# Designing a minibinder against a GIY-YIG domain protein

The target is a GIY-YIG catalytic domain-containing protein from the FCB group of bacteria; the sequence may cover just one domain.

Target sequence: MIKSVKDIRDHKFSGIEKRHGIYKWWFCDDCIHKLLTPLYPDVDYTTLKGMTGQHMIINNKGYTLLYVGIAAGRNGIRGRFKWHIAQNHSKSTISKGYLSTLRRTLMGLLMNRSTDTFYTFGEKRLNDFMDENCYLEWDYYNNVNKQGLEVIESMIINSGYYPLNIQGNNQTSNQLKDKLKVLRKI

Starting binder, 92 residues: SISELIKIKGNLSEDEQDMFLDFIDDPEAMKNVSEAVDLFIDKNGKLDEDAFFDFLDDKSDKDPDYLPIEFDFDNLMDEMMEAYRIFKKENQ

The target site spans helices and loops, with basic residues such as Arg74, Arg80, Lys82, Lys96 and Arg184 alongside the aromatic Trp83 and Tyr98. All structures and binding effects here are computed, and none has been measured.

Every change is made in the binder. Each variant is built from and compared with the current lead, initially the starting design.

## Variant 1

Q: Asp25, in helix 1, has no lasting contact with the target. What does D25N do?

A: The variant ranks lower and has no reliable docked position. Asparagine keeps the shape but drops the charge, which might matter near a basic site, though no direct contact explains the result.

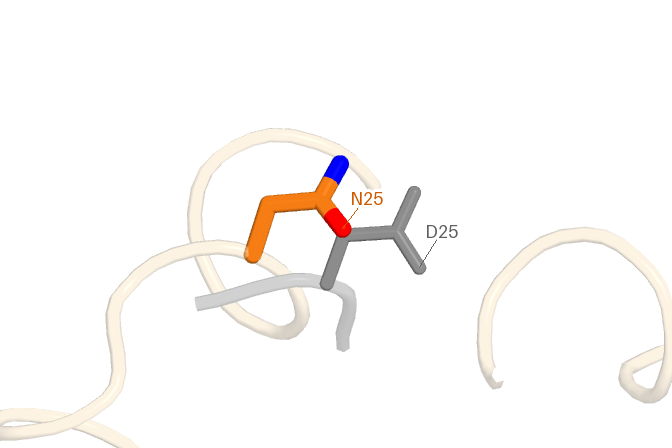
D25N, with no target residue near enough to draw; close-ups show old side chains gray, new ones orange and target residues blue. The close-ups each come from a single predicted structure, whose polar contacts are dashed; the discussion ignores those that don't recur across predictions.

## Variant 2

Q: Loop residue Asp63 also makes no steady contact. How does D63N fare?

A: Predicted binding is essentially unchanged, and the starting design remains the lead. Asn63 does not engage the target either, so this charge appears dispensable.

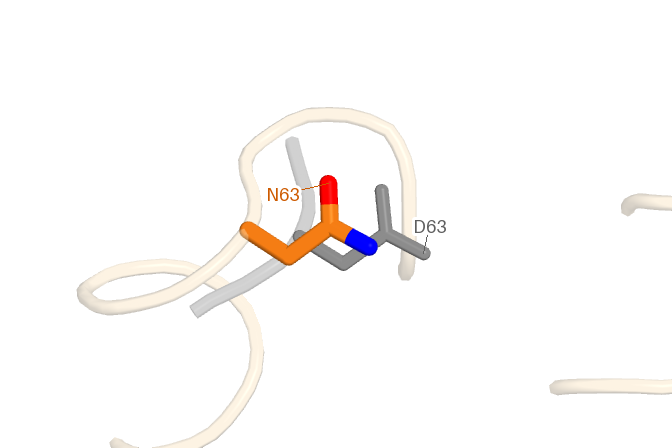
D63N, with no target residue in drawing range.

## Variant 3

Q: Asp57, in helix 3, forms a salt bridge with target Lys82. What follows from D57S?

A: The change is predicted to weaken binding, and the binder's placement becomes uncertain. A short, neutral serine cannot form a salt bridge, which probably accounts for the loss.

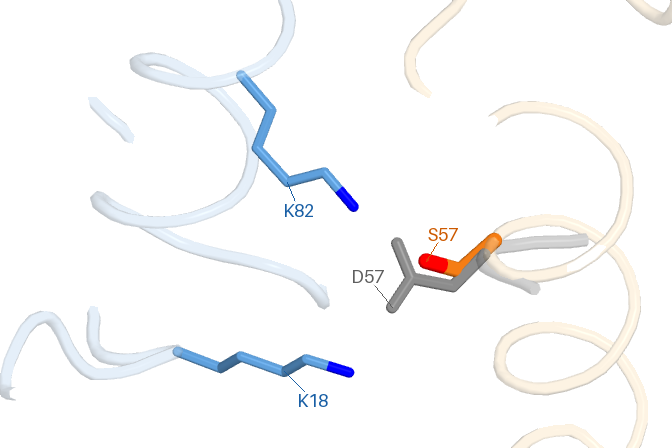
D57S overlaid on the earlier pose, with target Lys18 and Lys82.

## Variant 4

Q: Ser13 rests against target Gln167, Glu14 grazes target Gln167 and Lys181, Asn-to-be Asp25 has no steady partner, and Pro64 brushes target Gln87, Asn88 and His89. What about S13D + E14K + D25N + P64G?

A: This variant ranks higher and becomes the current lead, carrying all four changes forward. Asp13 stays against Gln167, while Lys14 and Asn25 make no lasting contact. The Gly64 backbone hydrogen-bonds to His89, and binder Glu16 gains a salt bridge with target Arg80.

Replacing rigid proline may free the backbone to reach His89, but no single change can be credited. D25N, unfavorable alone, is evidently tolerated in this company.

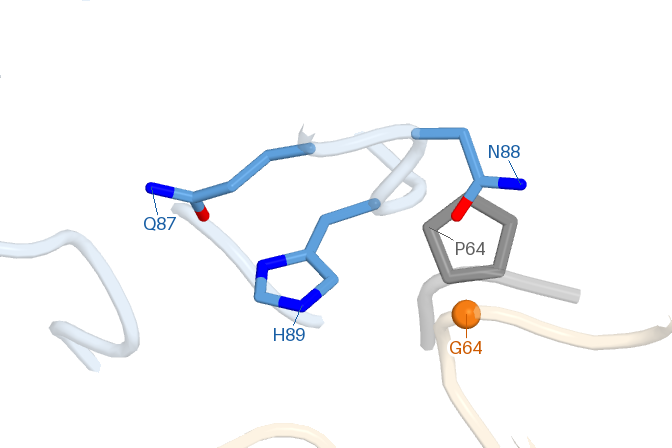
P64G with target Gln87, Asn88 and His89.

## Variant 5

Q: Glu70, in helix 4, pairs with the charge of target Arg80 and lies against target Trp83. How does E70Y compare?

A: It ranks far lower, with no dependable pose. Tyrosine gives up the salt bridge, and its bulky ring may fit poorly between these partners.

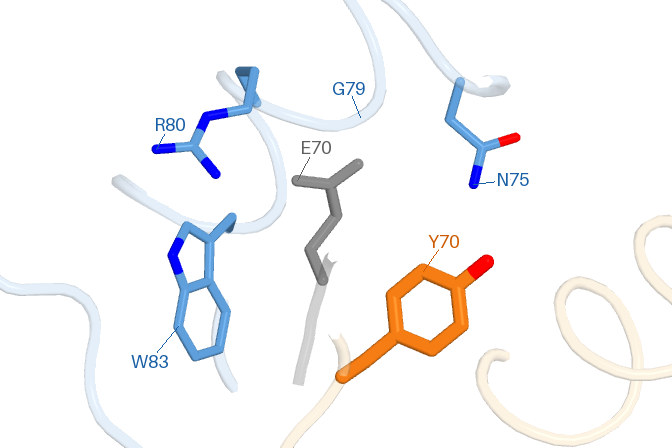
E70Y overlaid on the earlier pose, with target Asn75, Gly79, Arg80 and Trp83.

## Variant 6

Q: Phe53, in helix 3, lies against target Arg74. What is the effect of F53M?

A: Methionine is predicted to weaken binding, leaving the docking uncertain. An aromatic ring can offer a flat face to arginine's charged group, which a flexible methionine may imitate poorly.

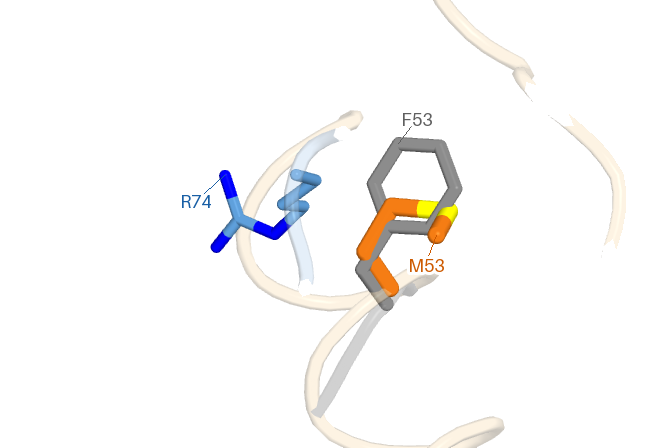
F53M with target Arg74.

## Variant 7

Q: Asp13 touches target Gln167, Met19 sits against target Trp83 and Tyr98, Glu28 forms a salt bridge with target Lys96, and Phe53 meets target Arg74. What does D13N + M19G + E28D + F53D do?

A: The combination ranks far lower and cannot be placed reliably. Glycine removes a hydrophobic side chain and can destabilize helix 1, Asp28 has less reach, and the ring at 53 disappears. Any of these could contribute.

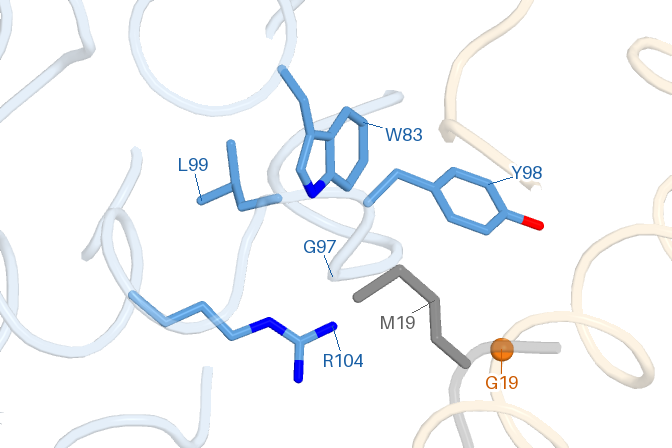
M19G with target Trp83, Gly97, Tyr98, Leu99 and Arg104.

## Variant 8

Q: Leu39, in helix 2, has no steady target contact. How does L39K fare?

A: The variant ranks lower, without a trustworthy pose. Interface contacts do not explain this; lysine may disturb the binder's own hydrophobic packing.

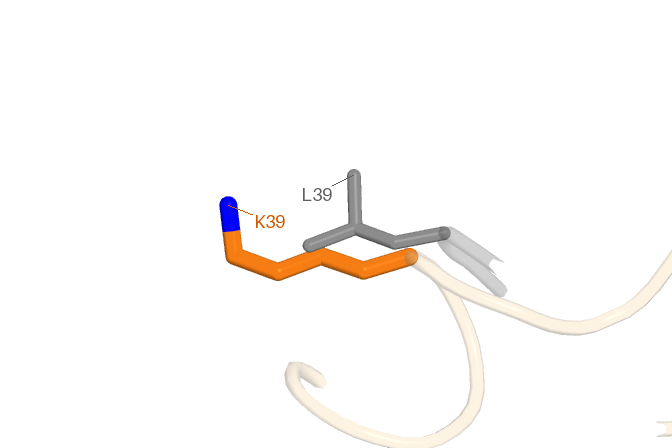
L39K, with no target residue close enough to show.

## Variant 9

Q: Phe23, in helix 1, leans on target Tyr98. What happens with F23Q?

A: The change is predicted to weaken binding greatly, and no clear docking emerges. Polar glutamine is probably a poor substitute for a ring that covers tyrosine and may also support the binder's fold.

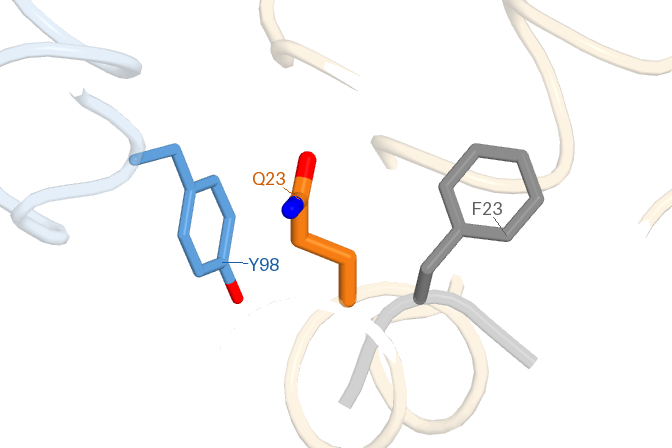
F23Q with target Tyr98.

## Variant 10

Q: Phe53 still rests against target Arg74. What does F53D do by itself?

A: It ranks lower, and the pose is unreliable. Although aspartate could in principle pair with arginine, charge does not seem to replace the ring's broad surface. The drop is smaller than in variant 7, suggesting that the other changes there add to the cost.

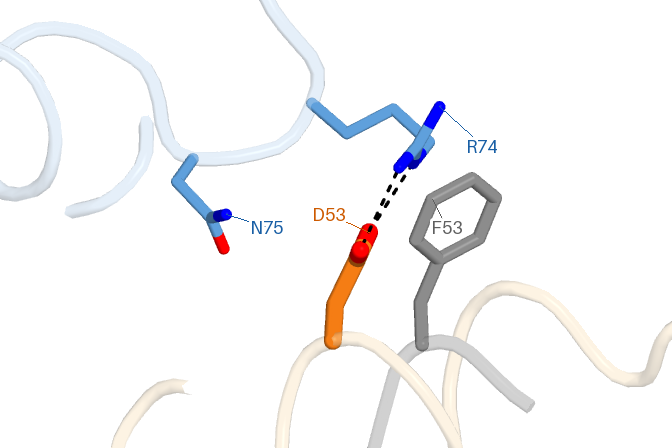
F53D with target Arg74 and Asn75.

## Variant 11

Q: How does F53I perform at this same contact with target Arg74?

A: Isoleucine ranks far lower, again with uncertain placement. Hydrophobicity alone appears insufficient, perhaps because a branched side chain lacks the ring's flatness and reach.

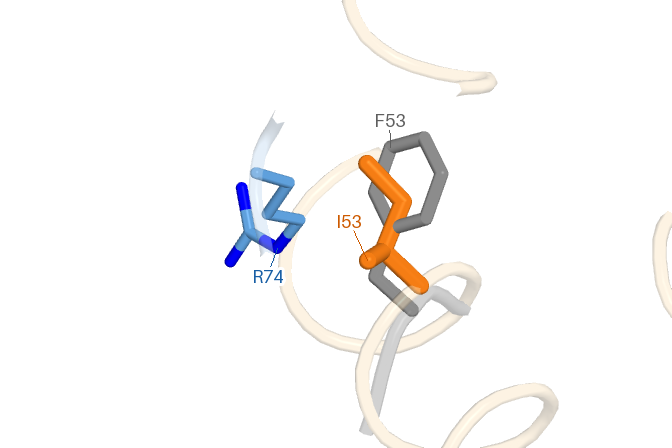
F53I overlaid on the earlier pose, with target Arg74.

## Variant 12

Q: Phe53 meets target Arg74, Asp65 hydrogen-bonds to target Ser90 and Thr93, Glu70 engages target Arg80 and Trp83, and Phe71 has no steady partner. What comes of F53T + D65E + E70D + F71E?

A: Together they are predicted to weaken binding, and no convincing pose results. The swaps at 65 and 70 preserve charge but alter reach, which may misalign polar contacts. Two rings also vanish, so the cause cannot be isolated.

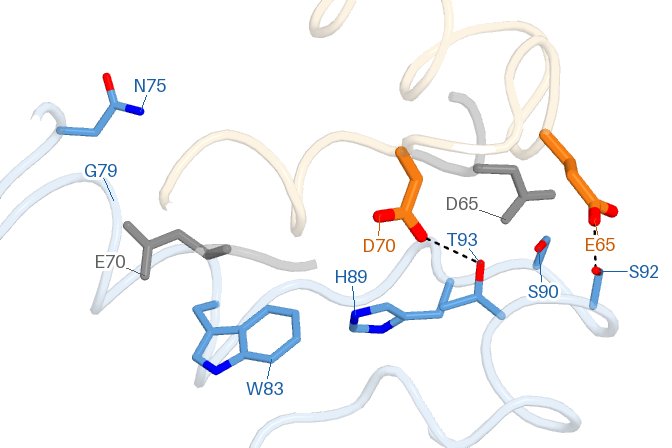
D65E and E70D with target Asn75, Gly79, Trp83, His89, Ser90, Ser92 and Thr93.

## Variant 13

Q: Asp72, in helix 4, touches target Gly73. What does D72L do?

A: It is predicted to strengthen binding greatly, and the variant becomes the current lead. Leu72 itself has no lasting target contact, but the binder shifts. Its Asn11 now meets target Lys146, while Ser60 and the Asp57 backbone hydrogen-bond to target Lys82. Gly64 loses its bond to target His89, and Asp65 loses part of its hold on target Ser90.

The benefit seems indirect. Leucine favors helices more than aspartate does and may steady helix 4 in a better-fitting arrangement.

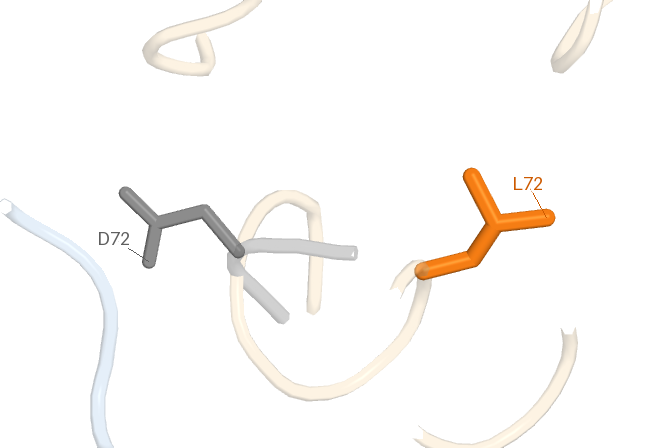
D72L, with the old binder overlaid on the new pose and no target residue near enough to draw.

## Variant 14

Q: In the current lead, Asp15 contacts target Thr101 and Arg184, and Asp26 engages target Lys96 and Tyr98. Leu67 lies against target Ala86, Asn88 and His89, and Phe71 against target Arg80 and Trp83. How does D15W + D26N + L67N + F71Y fare?

A: It ranks far lower. Trp15 touches target Leu99, Thr101 and Arg104, while Asn26, Asn67 and Tyr71 hydrogen-bond to Tyr98, His89 and Arg80, respectively. However, the salt bridges from binder positions 15, 26 and 28 disappear. The new bonds may not repay the lost charge pairing and the loss of hydrophobic Leu67, though the effects cannot be separated.

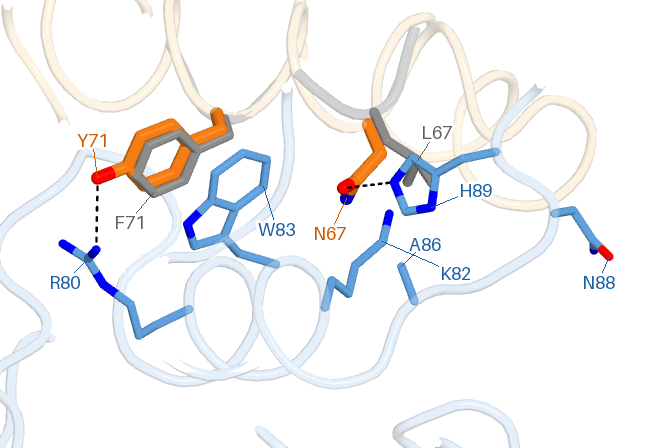
L67N and F71Y with target Arg80, Lys82, Trp83, Ala86, Asn88 and His89.

## Variant 15

Q: Loop residue Asp26 forms a salt bridge with target Lys96 and a hydrogen bond with target Tyr98. What is the effect of D26V?

A: The ranking holds roughly level, and the lead keeps Asp26. Val26 only skims both partners, and binder Glu28 also loses its bridge to Lys96. Binder Asp22 picks up a hydrogen bond to Tyr98, which may compensate. The Lys96 bridges look dispensable, so their loss alone probably does not explain variant 14.

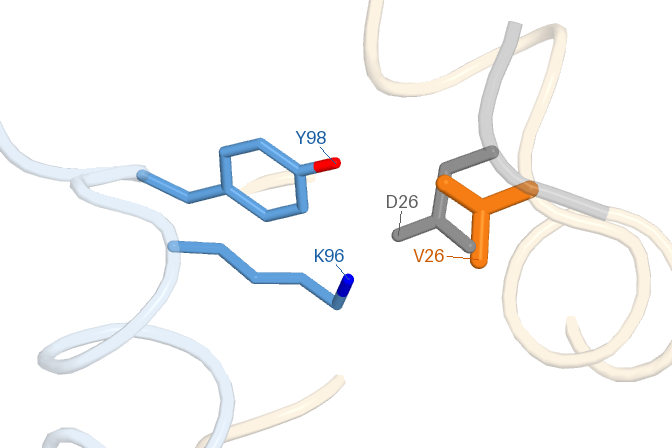
D26V with target Lys96 and Tyr98.

## Variant 16

Q: Phe23 touches target Tyr98, Phe53 target Arg74, Leu67 target Ala86, Asn88 and His89, and Phe71 target Arg80 and Trp83. What does F23Q + F53W + L67F + F71M do?

A: This set is predicted to weaken binding sharply. Gln23 and Trp53 keep their partners, Phe67 reaches target Lys82 and Trp83 but leaves Asn88, and Met71 retains only Trp83. Binder Pro68 loses touch with Trp83. F23Q is a plausible contributor, given its cost alone in an earlier lead, but the others remain untested individually.

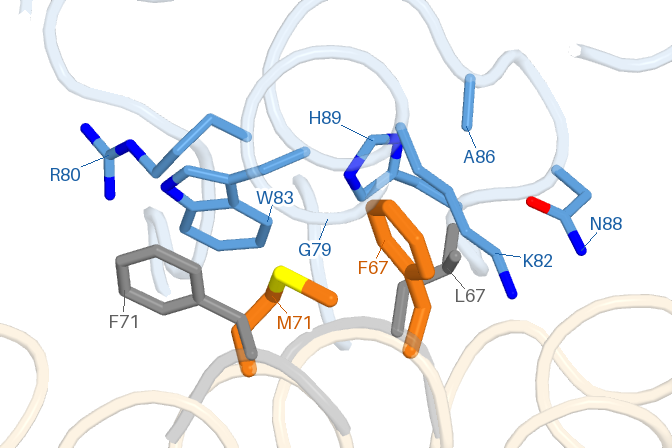
L67F and F71M with target Gly79, Arg80, Lys82, Trp83, Ala86, Asn88 and His89.

## Variant 17

Q: Asn11 touches target Lys146, Glu49 forms a salt bridge with target Arg74 beside Phe53, and Pro68 sits against target Trp83, Thr93 and Tyr98. How does N11D + E49K + F53L + P68Q compare?

A: The variant ranks lower. Asp11 still meets Lys146 but lies near the negative target Glu150, and Lys49 faces the positive Arg74. Leu53 keeps its contact, Gln68 loses Thr93, and binder Asp50 no longer bridges to Arg74. Repulsion between like charges may outweigh the salt bridges gained elsewhere, although no change is isolated.

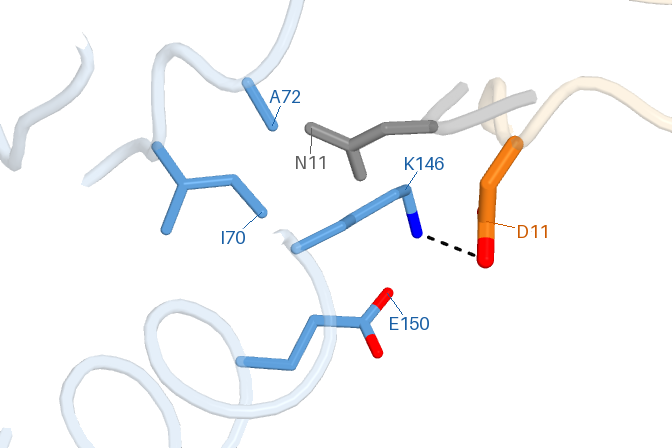
N11D with target Ile70, Ala72, Lys146 and Glu150.

## The resulting design

The best design is variant 13, carrying S13D + E14K + D25N + P64G + D72L. It ranks far higher than the start, and its interface is predicted with confidence.

Final sequence: SISELIKIKGNLDKDEQDMFLDFINDPEAMKNVSEAVDLFIDKNGKLDEDAFFDFLDDKSDKDGDYLPIEFLFDNLMDEMMEAYRIFKKENQ

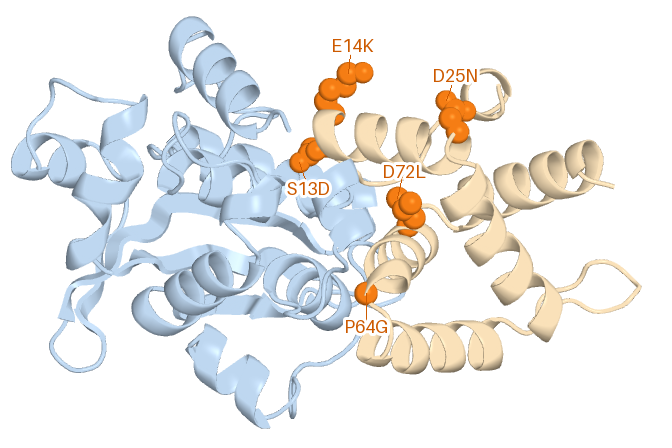
The final complex, with the target pale blue, the binder pale orange and side chains that differ from the start as orange spheres.

## What this target wants

The predictions favor acidic side chains facing the target's basic residues. Binder Asp57, Asp61 and Glu70 pair with target Lys82, Glu49 and Asp50 with Arg74, Glu16 with Arg80, and Asp15 with Arg184. Single changes support keeping Asp57 and Glu70, both tested before the pose shift, whereas the acids at 26 and 63 appear optional.

They also favor a nonpolar patch over target Trp83 and Tyr98, supplied by binder Met19, Phe23, Pro68 and Phe71, with Leu67 nearby. Phenylalanine is preferred at 23 and at 53, where it meets target Arg74. Leucine is favored at 39 and 72, despite making no steady target contact.

The models argue against replacing those two phenylalanines with polar or aliphatic side chains and, more tentatively, against placing like charges near target Arg74 or Glu150. New hydrogen bonds do not guarantee stronger predicted binding when existing contacts are given up to make them.